Mutations in a nanobody against the Sco4008 C-terminal domain-containing protein

Target, an HTH-type transcriptional repressor Sco4008 C-terminal domain-containing protein from Actinomycetes: MDAVEFDADDLPGWAVRMYDENLRHPELVRLVAWLRLERRPTGRLADPSGDEPKLAAIAAAQAAGRLRQGDPSDLLTLVIAMACAWSPTSSVYVATADEPAADHERRRALLRECVARAVAP

Starting nanobody: EVQLVESGGGVVQPGGSLRLSCAASGSISNFALMYWYRQAAGIERELIATISSRGPTLYVDSVKGRFTISRDNSENTMYLQMNSLRAEDTGLYYCAAQKGYFPPDGKYWGQGTLVTVSS

This is the structural model for those sequences.
């Protein structure tokens, strides 16, 4: 059971789950970022089989009118970017698990709202 | 479609050692990240060790210096060598794997192997 399981019908919730996962494992986020930067990547970063189900699910929700039109990959990219805004790779502010619960609650609420507005039809 | 099966758990005295194995039904060379988690009774699973397909590893502080994660792509198996075991290491040990480095979703999970550390 994966705490961060993808759900195209709840992209705001998925983003909040990623925020929480990044708080739980900041060193893993750093390791992954280091591996990516060492390779000097362009284009798709993940194994395509990891993203294809997500892209298909987004496209299906778009066809059903439940998500805004646009390139499914672009939408996924923006949702992930917003979810990681406070991760160890942030250029602005890195959230840590020991901050007050109210600060995390404020960020989760804003993240949820911003993602919801960004993906709405 | 990929199944992961842990083995090597058992009962051991404090200070003892165990080696856990995680055998995959398919090639592990396609997994960007593989993990060991443990779950003590009544608490959530916790990540304890990670190994990337490129070699780098990560450990939580409570196991650093005592546990070693490794993988053998030719045997489609990941290992956890556990030394200097303590009572607090008791729990179910799960392996997990994911094909991409990020996002951290879509993990395949094993079923767990029990480690009991008791005097």
């Amino acid at each position: 059971m994966d705490a961060v399981e993808f759900d195209a019908d709840d992209l705001p919730g998925w983003a909040v789950r990623m925020y929480d996962e990044n708080l739980r494992h900041p060193e893993l986020v750093r390791l992954v970022a280091w591996l990516r930067l060492e390779r000097r990547p362009t284009g798709r970063l993940a194994d395509p089989s990891g993203d294809e189900p997500k892209l298909a699910a987004i496209a299906a929700a778009q066809a059903a009118g439940r998500l805004r039109q646009g390139d499914p990959s672009d939408l996924l990219t923006l949702v992930i970017a917003m979810a990681c805004a406070w991760s160890p790779t942030s250029s602005v502010y890195v959230a840590t698990a020991d901050e007050p619960a109210a600060d995390h609650e404020r960020r989760r609420a804003l993240l949820r709202e911003c993602v919801a507005r960004a993906v709405a039809p | 479609e990929v199944q992961l099966v842990e083995s090597g758990g058992g009962v051991v005295q404090p200070g003892g050692s165990l080696r856990l194995s995680c055998a995959a039904s398919g090639s592990i060379s396609n997994f960007a990240l593989m993990y060991w988690y443990r779950q003590a009774a009544g608490i959530e699973r916790e990540l304890i060790a990670t190994i990337s397909s490129r070699g780098p590893t990560l450990y939580v502080d409570s196991v650093k210096g005592r546990f070693t994660i490794s993988r053998d792509n030719s045997e489609n198996t990941m290992y956890l060598q556990m030394n200097s075991l303590r009572a607090e290491d008791t729990g179910l040990y799960y392996c997990a794997a994911q094909k991409g480095y990020f996002p951290p979703d879509g993990k395949y999970w094993g079923q767990g192997t029990l480690v009991t550390v008791s005097s």

The site included a hydrophobic helical face of the target, formed by Leu28, Leu31, Val32 and Leu35 and flanked by Glu27 and Arg39. The starting binder laid CDR2 along this face, while CDR3 reached toward target Trp14, Ile80 and the N-terminus. Residues are numbered sequentially along each chain, not by an antibody scheme. All structures and outcomes described here were computed, not measured.

1. L58E was computed to be strongly unfavorable. Binder Leu58, in CDR2, had rested against target Glu27, Leu28 and Leu31, and with glutamate there the binder could not be placed reliably. The mutation probably took hydrophobic cover from the leucines while bringing a negative charge near Glu27.

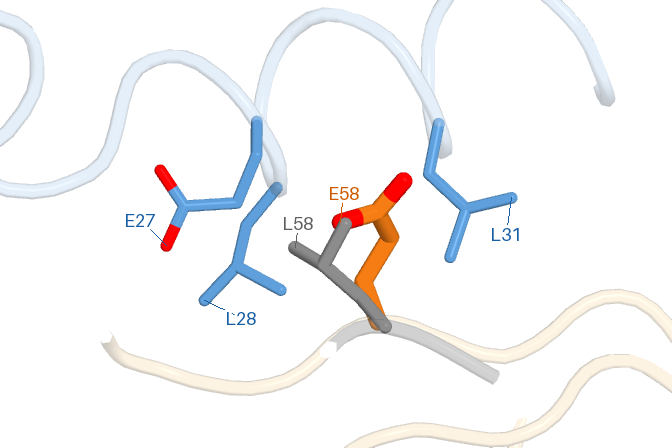
L58E beside target Glu27, Leu28 and Leu31, with the old side chain in gray, the new one in orange and target residues in blue. Here and below, any dashes link polar atoms that lie close in one sampled model; a bond that most other predictions lack is treated as absent in the text.

2. With S52F, the modelled interaction became much weaker than in the starting design. Binder Ser52 had only grazed target Leu35, and the candidate gave no dependable pose. A phenyl ring suits leucines chemically, so the likelier problem was a lack of room under CDR2.

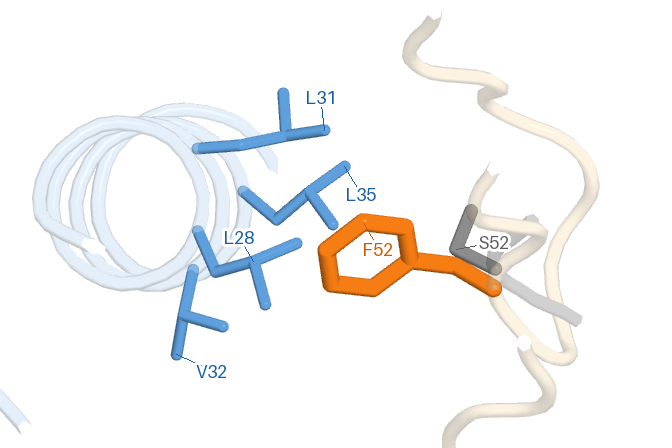
S52F with target Leu28, Leu31, Val32 and Leu35.

3. D105F reduced predicted binding. In CDR3, Asp105 had packed against target Val4 and formed a salt bridge with target Lys54. Phenylalanine cannot make that charge pair, which may account for the loss, although its own placement was uncertain.

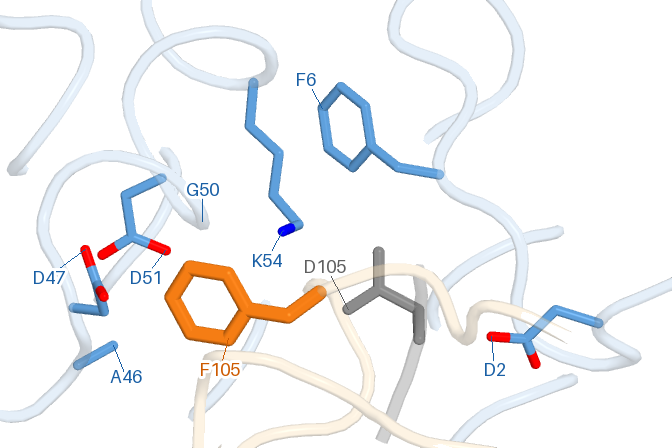
D105F laid onto the earlier design's pose, near target Asp2, Phe6, Asp51 and Lys54.

4. The P103R candidate was expected to be a far weaker binder. Binder Pro103 had sat against target Trp14 and Ile80, and no convincing pose emerged with arginine. A long, charged side chain was presumably a poor match for those nonpolar neighbors.

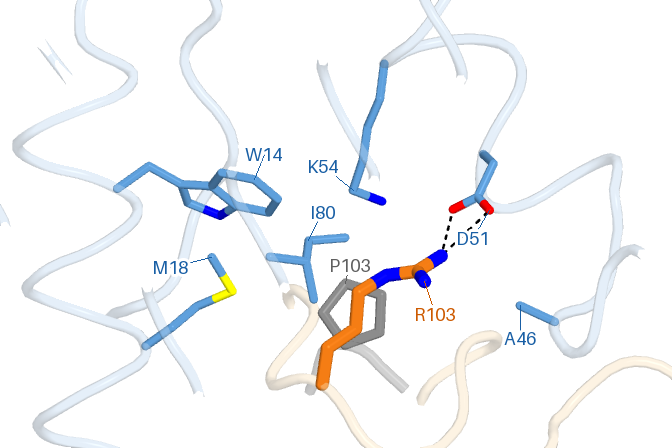
P103R among target Trp14, Met18, Lys54 and Ile80.

5. Together, S52R and D105S greatly reduced predicted binding, so the starting design remained the running best. The binding mode was again uncertain. Arginine may have crowded the spot where binder Ser52 brushed target Leu35, and serine lacked the charge with which Asp105 had paired with target Lys54, but the two effects could not be separated.

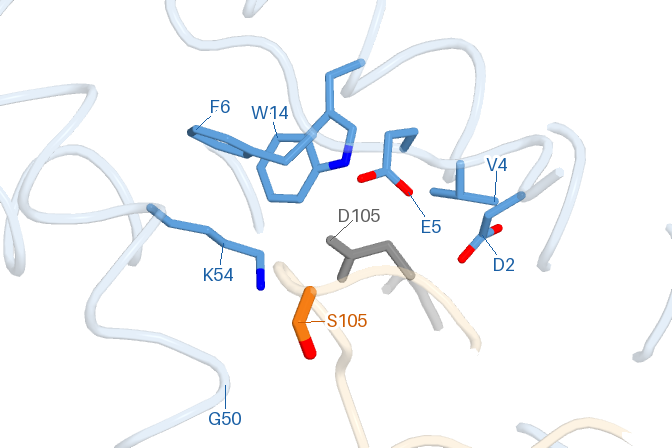
D105S laid onto the earlier design's pose, near target Asp2, Val4 and Lys54.

6. P56D with P103I improved predicted binding, and this candidate became the running best. Binder Pro56 had touched target Leu35, whereas Asp56 lay against Leu31. Binder position 103 left target Trp14 and Ile80, and its new isoleucine packed against Leu28, Val29 and Val32. Elsewhere, binder Leu33 reached target Val32, and binder Tyr101 gained packing with target Arg39 and a hydrogen bond from its backbone to Arg36. Contacts with target Cys84 and Glu21 were lost, as was binder Arg54's hydrogen bond to the target Leu35 backbone. A branched aliphatic side chain on the hydrophobic face is a plausible source of the gain, but neither mutation was tested alone.

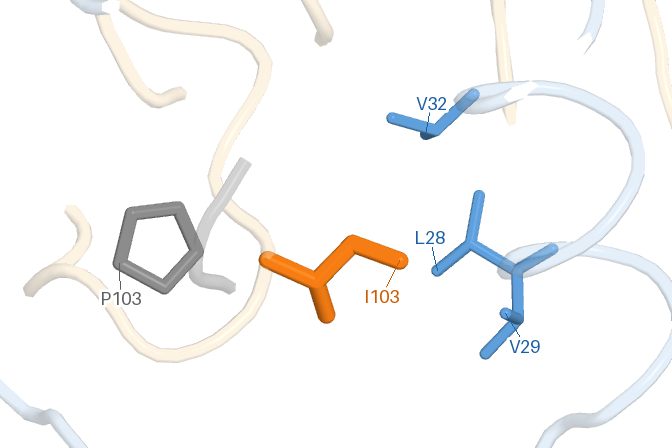
P103I with target Leu28, Val29 and Val32, the old binder laid onto the new pose.

7. Adding G106Y made the modelled interaction stronger, and the mutation was carried forward. In the running best, Gly106 had only skimmed target Asp2 and Ala3. The tyrosine lay against a different stretch, the target loop bearing Asp47, Ser49 and Gly50. Its neighbors joined in: binder Asp105 packed against target Ala46 and hydrogen-bonded to the Asp47 backbone, and binder Tyr108 also hydrogen-bonded to Asp47. The ring apparently offered this loop a surface that glycine could not.

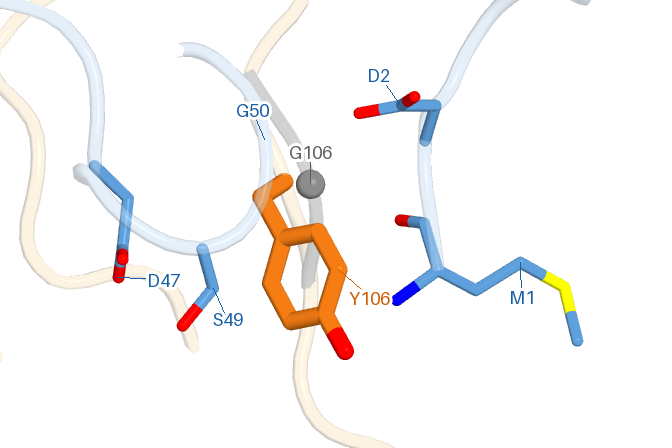
G106Y with target Asp2, Asp47, Ser49 and Gly50, the old binder laid onto the new pose.

8. P104Y was computed to be favorable and joined the running best. By this stage binder Pro104 contacted target Val4, Met18 and Glu21. Tyrosine kept those partners and extended to target Asn22, hydrogen-bonding to both its side chain and its backbone. A ring with a polar tip seems well suited to this partly nonpolar, partly polar patch.

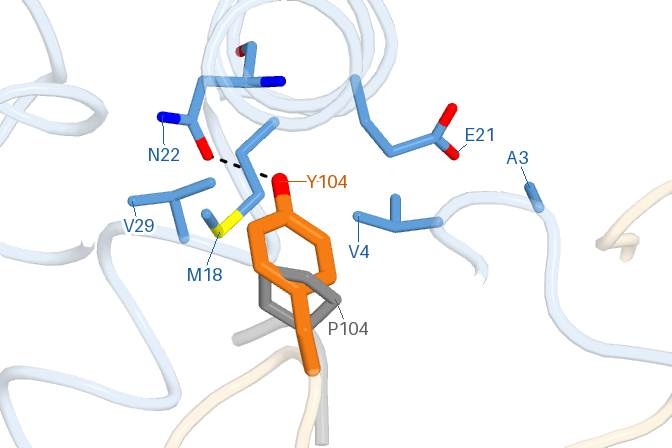
P104Y among target Val4, Met18, Glu21 and Asn22.

9. F102E left predicted binding essentially unchanged and was not kept. Binder Phe102 had leaned on target Ile80, while the glutamate lay against Ala46. Binder Leu33 traded target Val32 for Leu31, and binder Thr50 lost target Leu28. The aromatic contact with Ile80 was apparently dispensable, or else the new contacts made up for it.

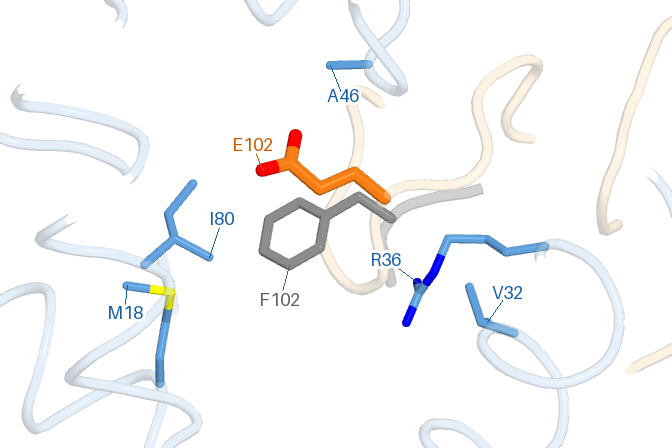
F102E with target Val32, Arg36, Ala46 and Ile80.

10. Y101Q weakened the modelled interaction. Binder Tyr101 had spanned target Leu35, Arg36 and Arg39, with a hydrogen bond to Arg39 and another from its own backbone to Arg36. Glutamine still touched the arginines and made a backbone-to-backbone hydrogen bond with target Leu45, but lost Leu35 and the earlier hydrogen bonds. The ring probably bridged the hydrophobic face and its basic edge better than a flexible amide could.

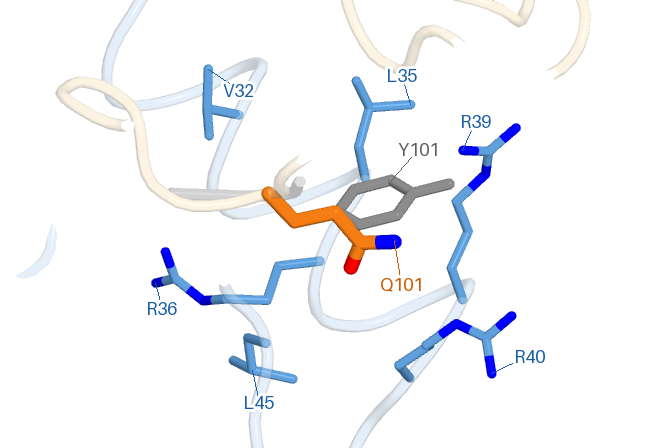
Y101Q with target Leu35, Arg36, Arg39 and Leu45.

11. The combination of R54S and F102P was computed to be highly unfavorable. Binder Arg54 had packed against target Leu35 and formed a salt bridge with Glu38; serine instead hydrogen-bonded to target Arg39. Binder position 102 moved from target Ile80 to Leu45 and Ala46. Meanwhile binder Asp56 came close to the like-charged target Glu38, and binder Tyr101 lost its hydrogen bonds to the arginines. The missing positive charge, a CDR3 backbone constrained by proline, or both could have been responsible.

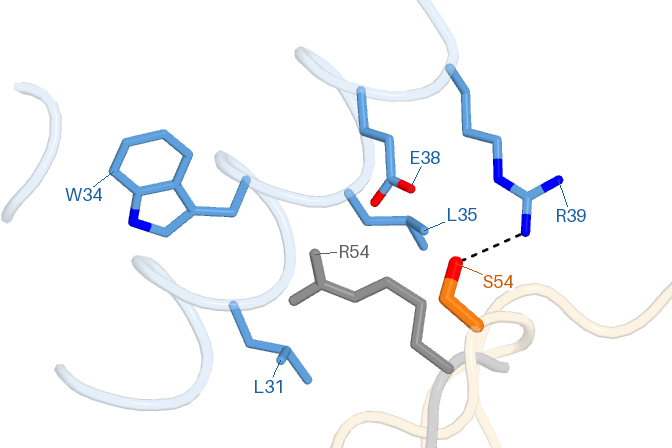
R54S near target Leu35, Glu38 and Arg39.

12. Pairing Y101Q with D105N gave a candidate expected to bind much more weakly than the running best. Of Tyr101's target partners, Gln101 retained only Arg36. Binder Asn105 kept target Ala46 but lost the packing and hydrogen bond with Asp47, and binder Tyr106 slipped off target Ser49. The drop exceeded that of Y101Q alone, suggesting that even this conservative change at 105 was costly, at least alongside Gln101.

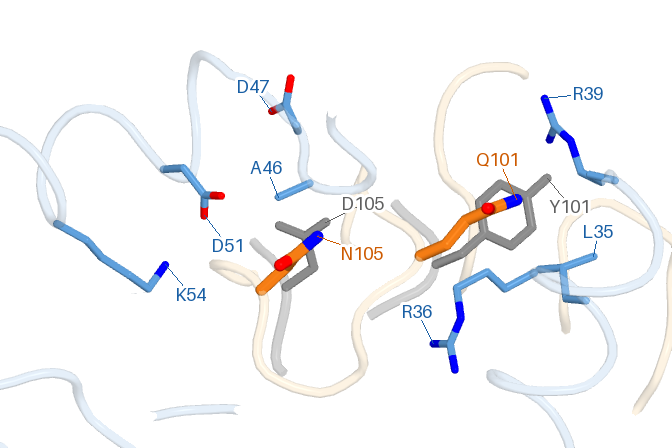
Y101Q and D105N with target Leu35, Arg36, Arg39, Ala46 and Asp47.

13. Predicted binding was reduced by A32D. Binder Ala32, in CDR1, had made only glancing contact with target Leu35, and the aspartate formed a salt bridge with target Arg39. In CDR3, however, Asp105 lost its packing against target Asp47, and Tyr106 lost target Ser49. The new charge pair may not have repaid those losses and the cost of desolvating a carboxylate.

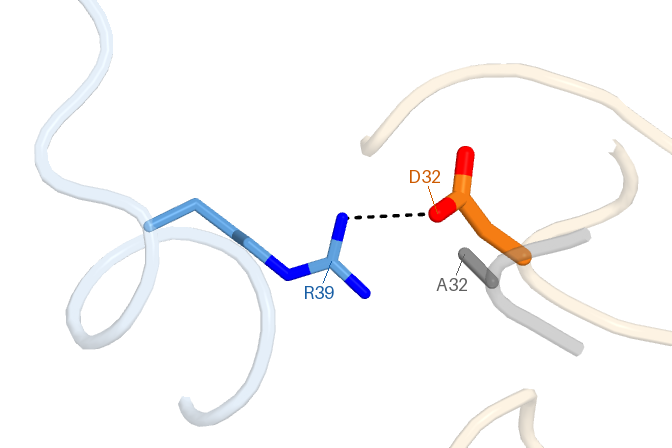
A32D beside target Arg39.

14. D56I was computed to be about neutral, so Asp56 stayed. Both side chains rested on target Leu31. With isoleucine, binder Arg54 lost target Leu35 and lay near the like-charged Arg39, which may have offset any hydrophobic gain. The position did not seem to need an acid.

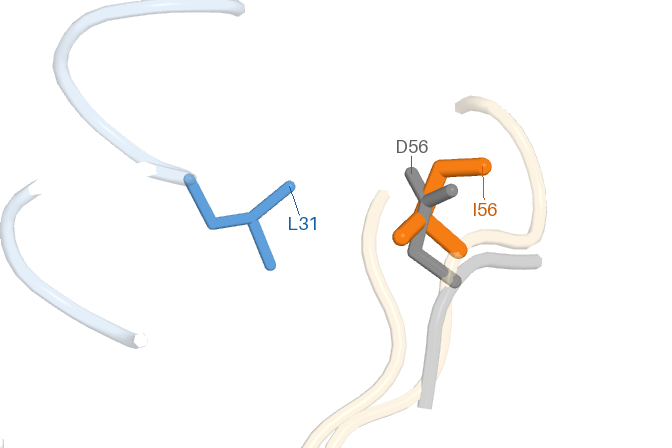
D56I beside target Leu31.

15. With L33E and S52Y, the modelled interaction became far weaker. Binder Leu33 had covered target Val32 and Leu35, and binder Ser52 by now fitted against target Leu31 and Leu35. The candidate had no trustworthy pose. Charge on the hydrophobic face and bulk at 52 were both plausible causes, the latter in line with S52F.

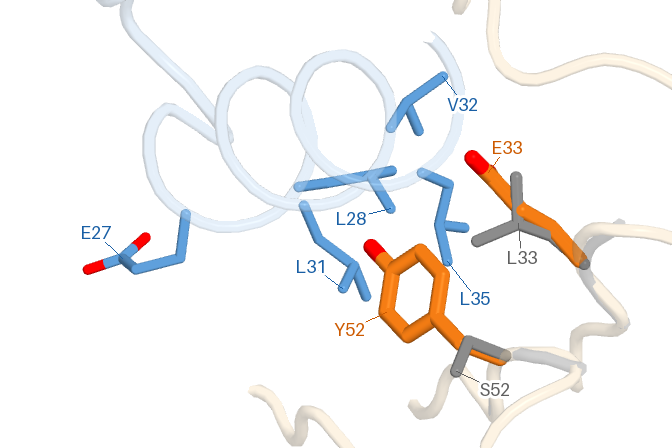
S52Y and L33E laid onto the earlier design's pose, with target Leu28, Leu31, Val32 and Leu35.

16. T50E with K107N sharply reduced predicted binding. Binder Thr50 had packed against target Leu28, whereas Glu50 met Leu35 in a shifted pose. Binder Lys107 had no consistent partner, and Asn107 hydrogen-bonded to the backbone of target Met1. CDR3 picked up contacts with target Trp14, Lys54 and the Val4 backbone, but binder Leu47 lost target His25, and binder Ser52 and Arg54 lost target Leu35. The glutamate may have dislodged CDR2 from the helix, though it was not tested alone.

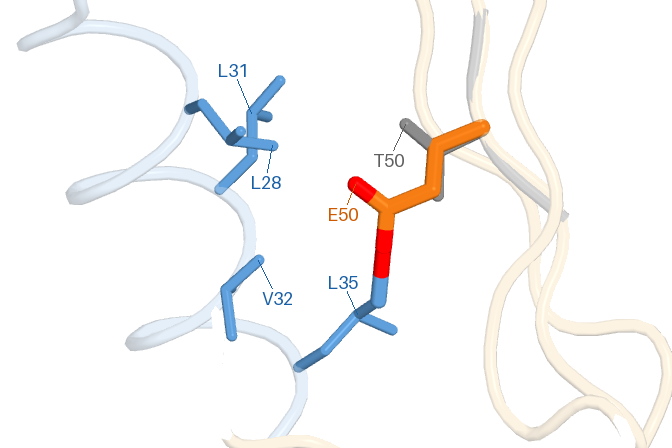
T50E with target Leu28, Leu31, Val32 and Leu35, the old binder laid onto the new pose.

The best design overall was candidate 8, carrying P56D, P103I, P104Y and G106Y. Its interface was modelled with confidence, and it was expected to be a much stronger binder than the starting nanobody.

Final sequence: EVQLVESGGGVVQPGGSLRLSCAASGSISNFALMYWYRQAAGIERELIATISSRGDTLYVDSVKGRFTISRDNSENTMYLQMNSLRAEDTGLYYCAAQKGYFIYDYKYWGQGTLVTVSS

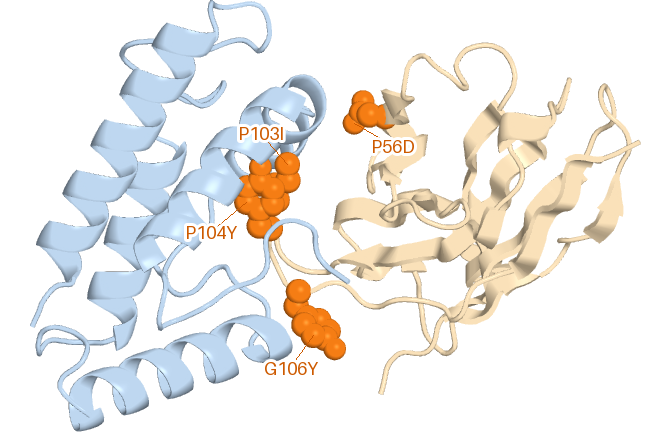
The final complex, with the target in pale blue, the binder in pale orange and side chains that differ from the start as orange spheres.

The predictions favored a binder that covered the target's hydrophobic face, from Leu28 to Leu35, with mostly uncharged side chains: aliphatic Leu33, Leu58 and Ile103, with small Thr50 and Ser52 among them. Around that core they favored tyrosines, with binder Tyr101 at target Arg36 and Arg39, Tyr104 at target Met18 and Asn22, and Tyr106 on the target's Asp47 loop, supported by binder Asp105 and Tyr108. Binder Arg54 supplied a positive charge opposite target Glu38. Binder positions 56 and 102 were more forgiving, accepting isoleucine and glutamate respectively.

The predictions disfavored bulk at binder position 52, glutamate at 58, arginine at 103, aspartate at 32, and the replacements tried for Tyr101 and Asp105. Glutamate at 33 or 50, serine at 54 and proline at 102 were also suspect, though seen only in double mutants. A new salt bridge or hydrogen bond was not enough to improve predicted binding when established packing was lost along with it.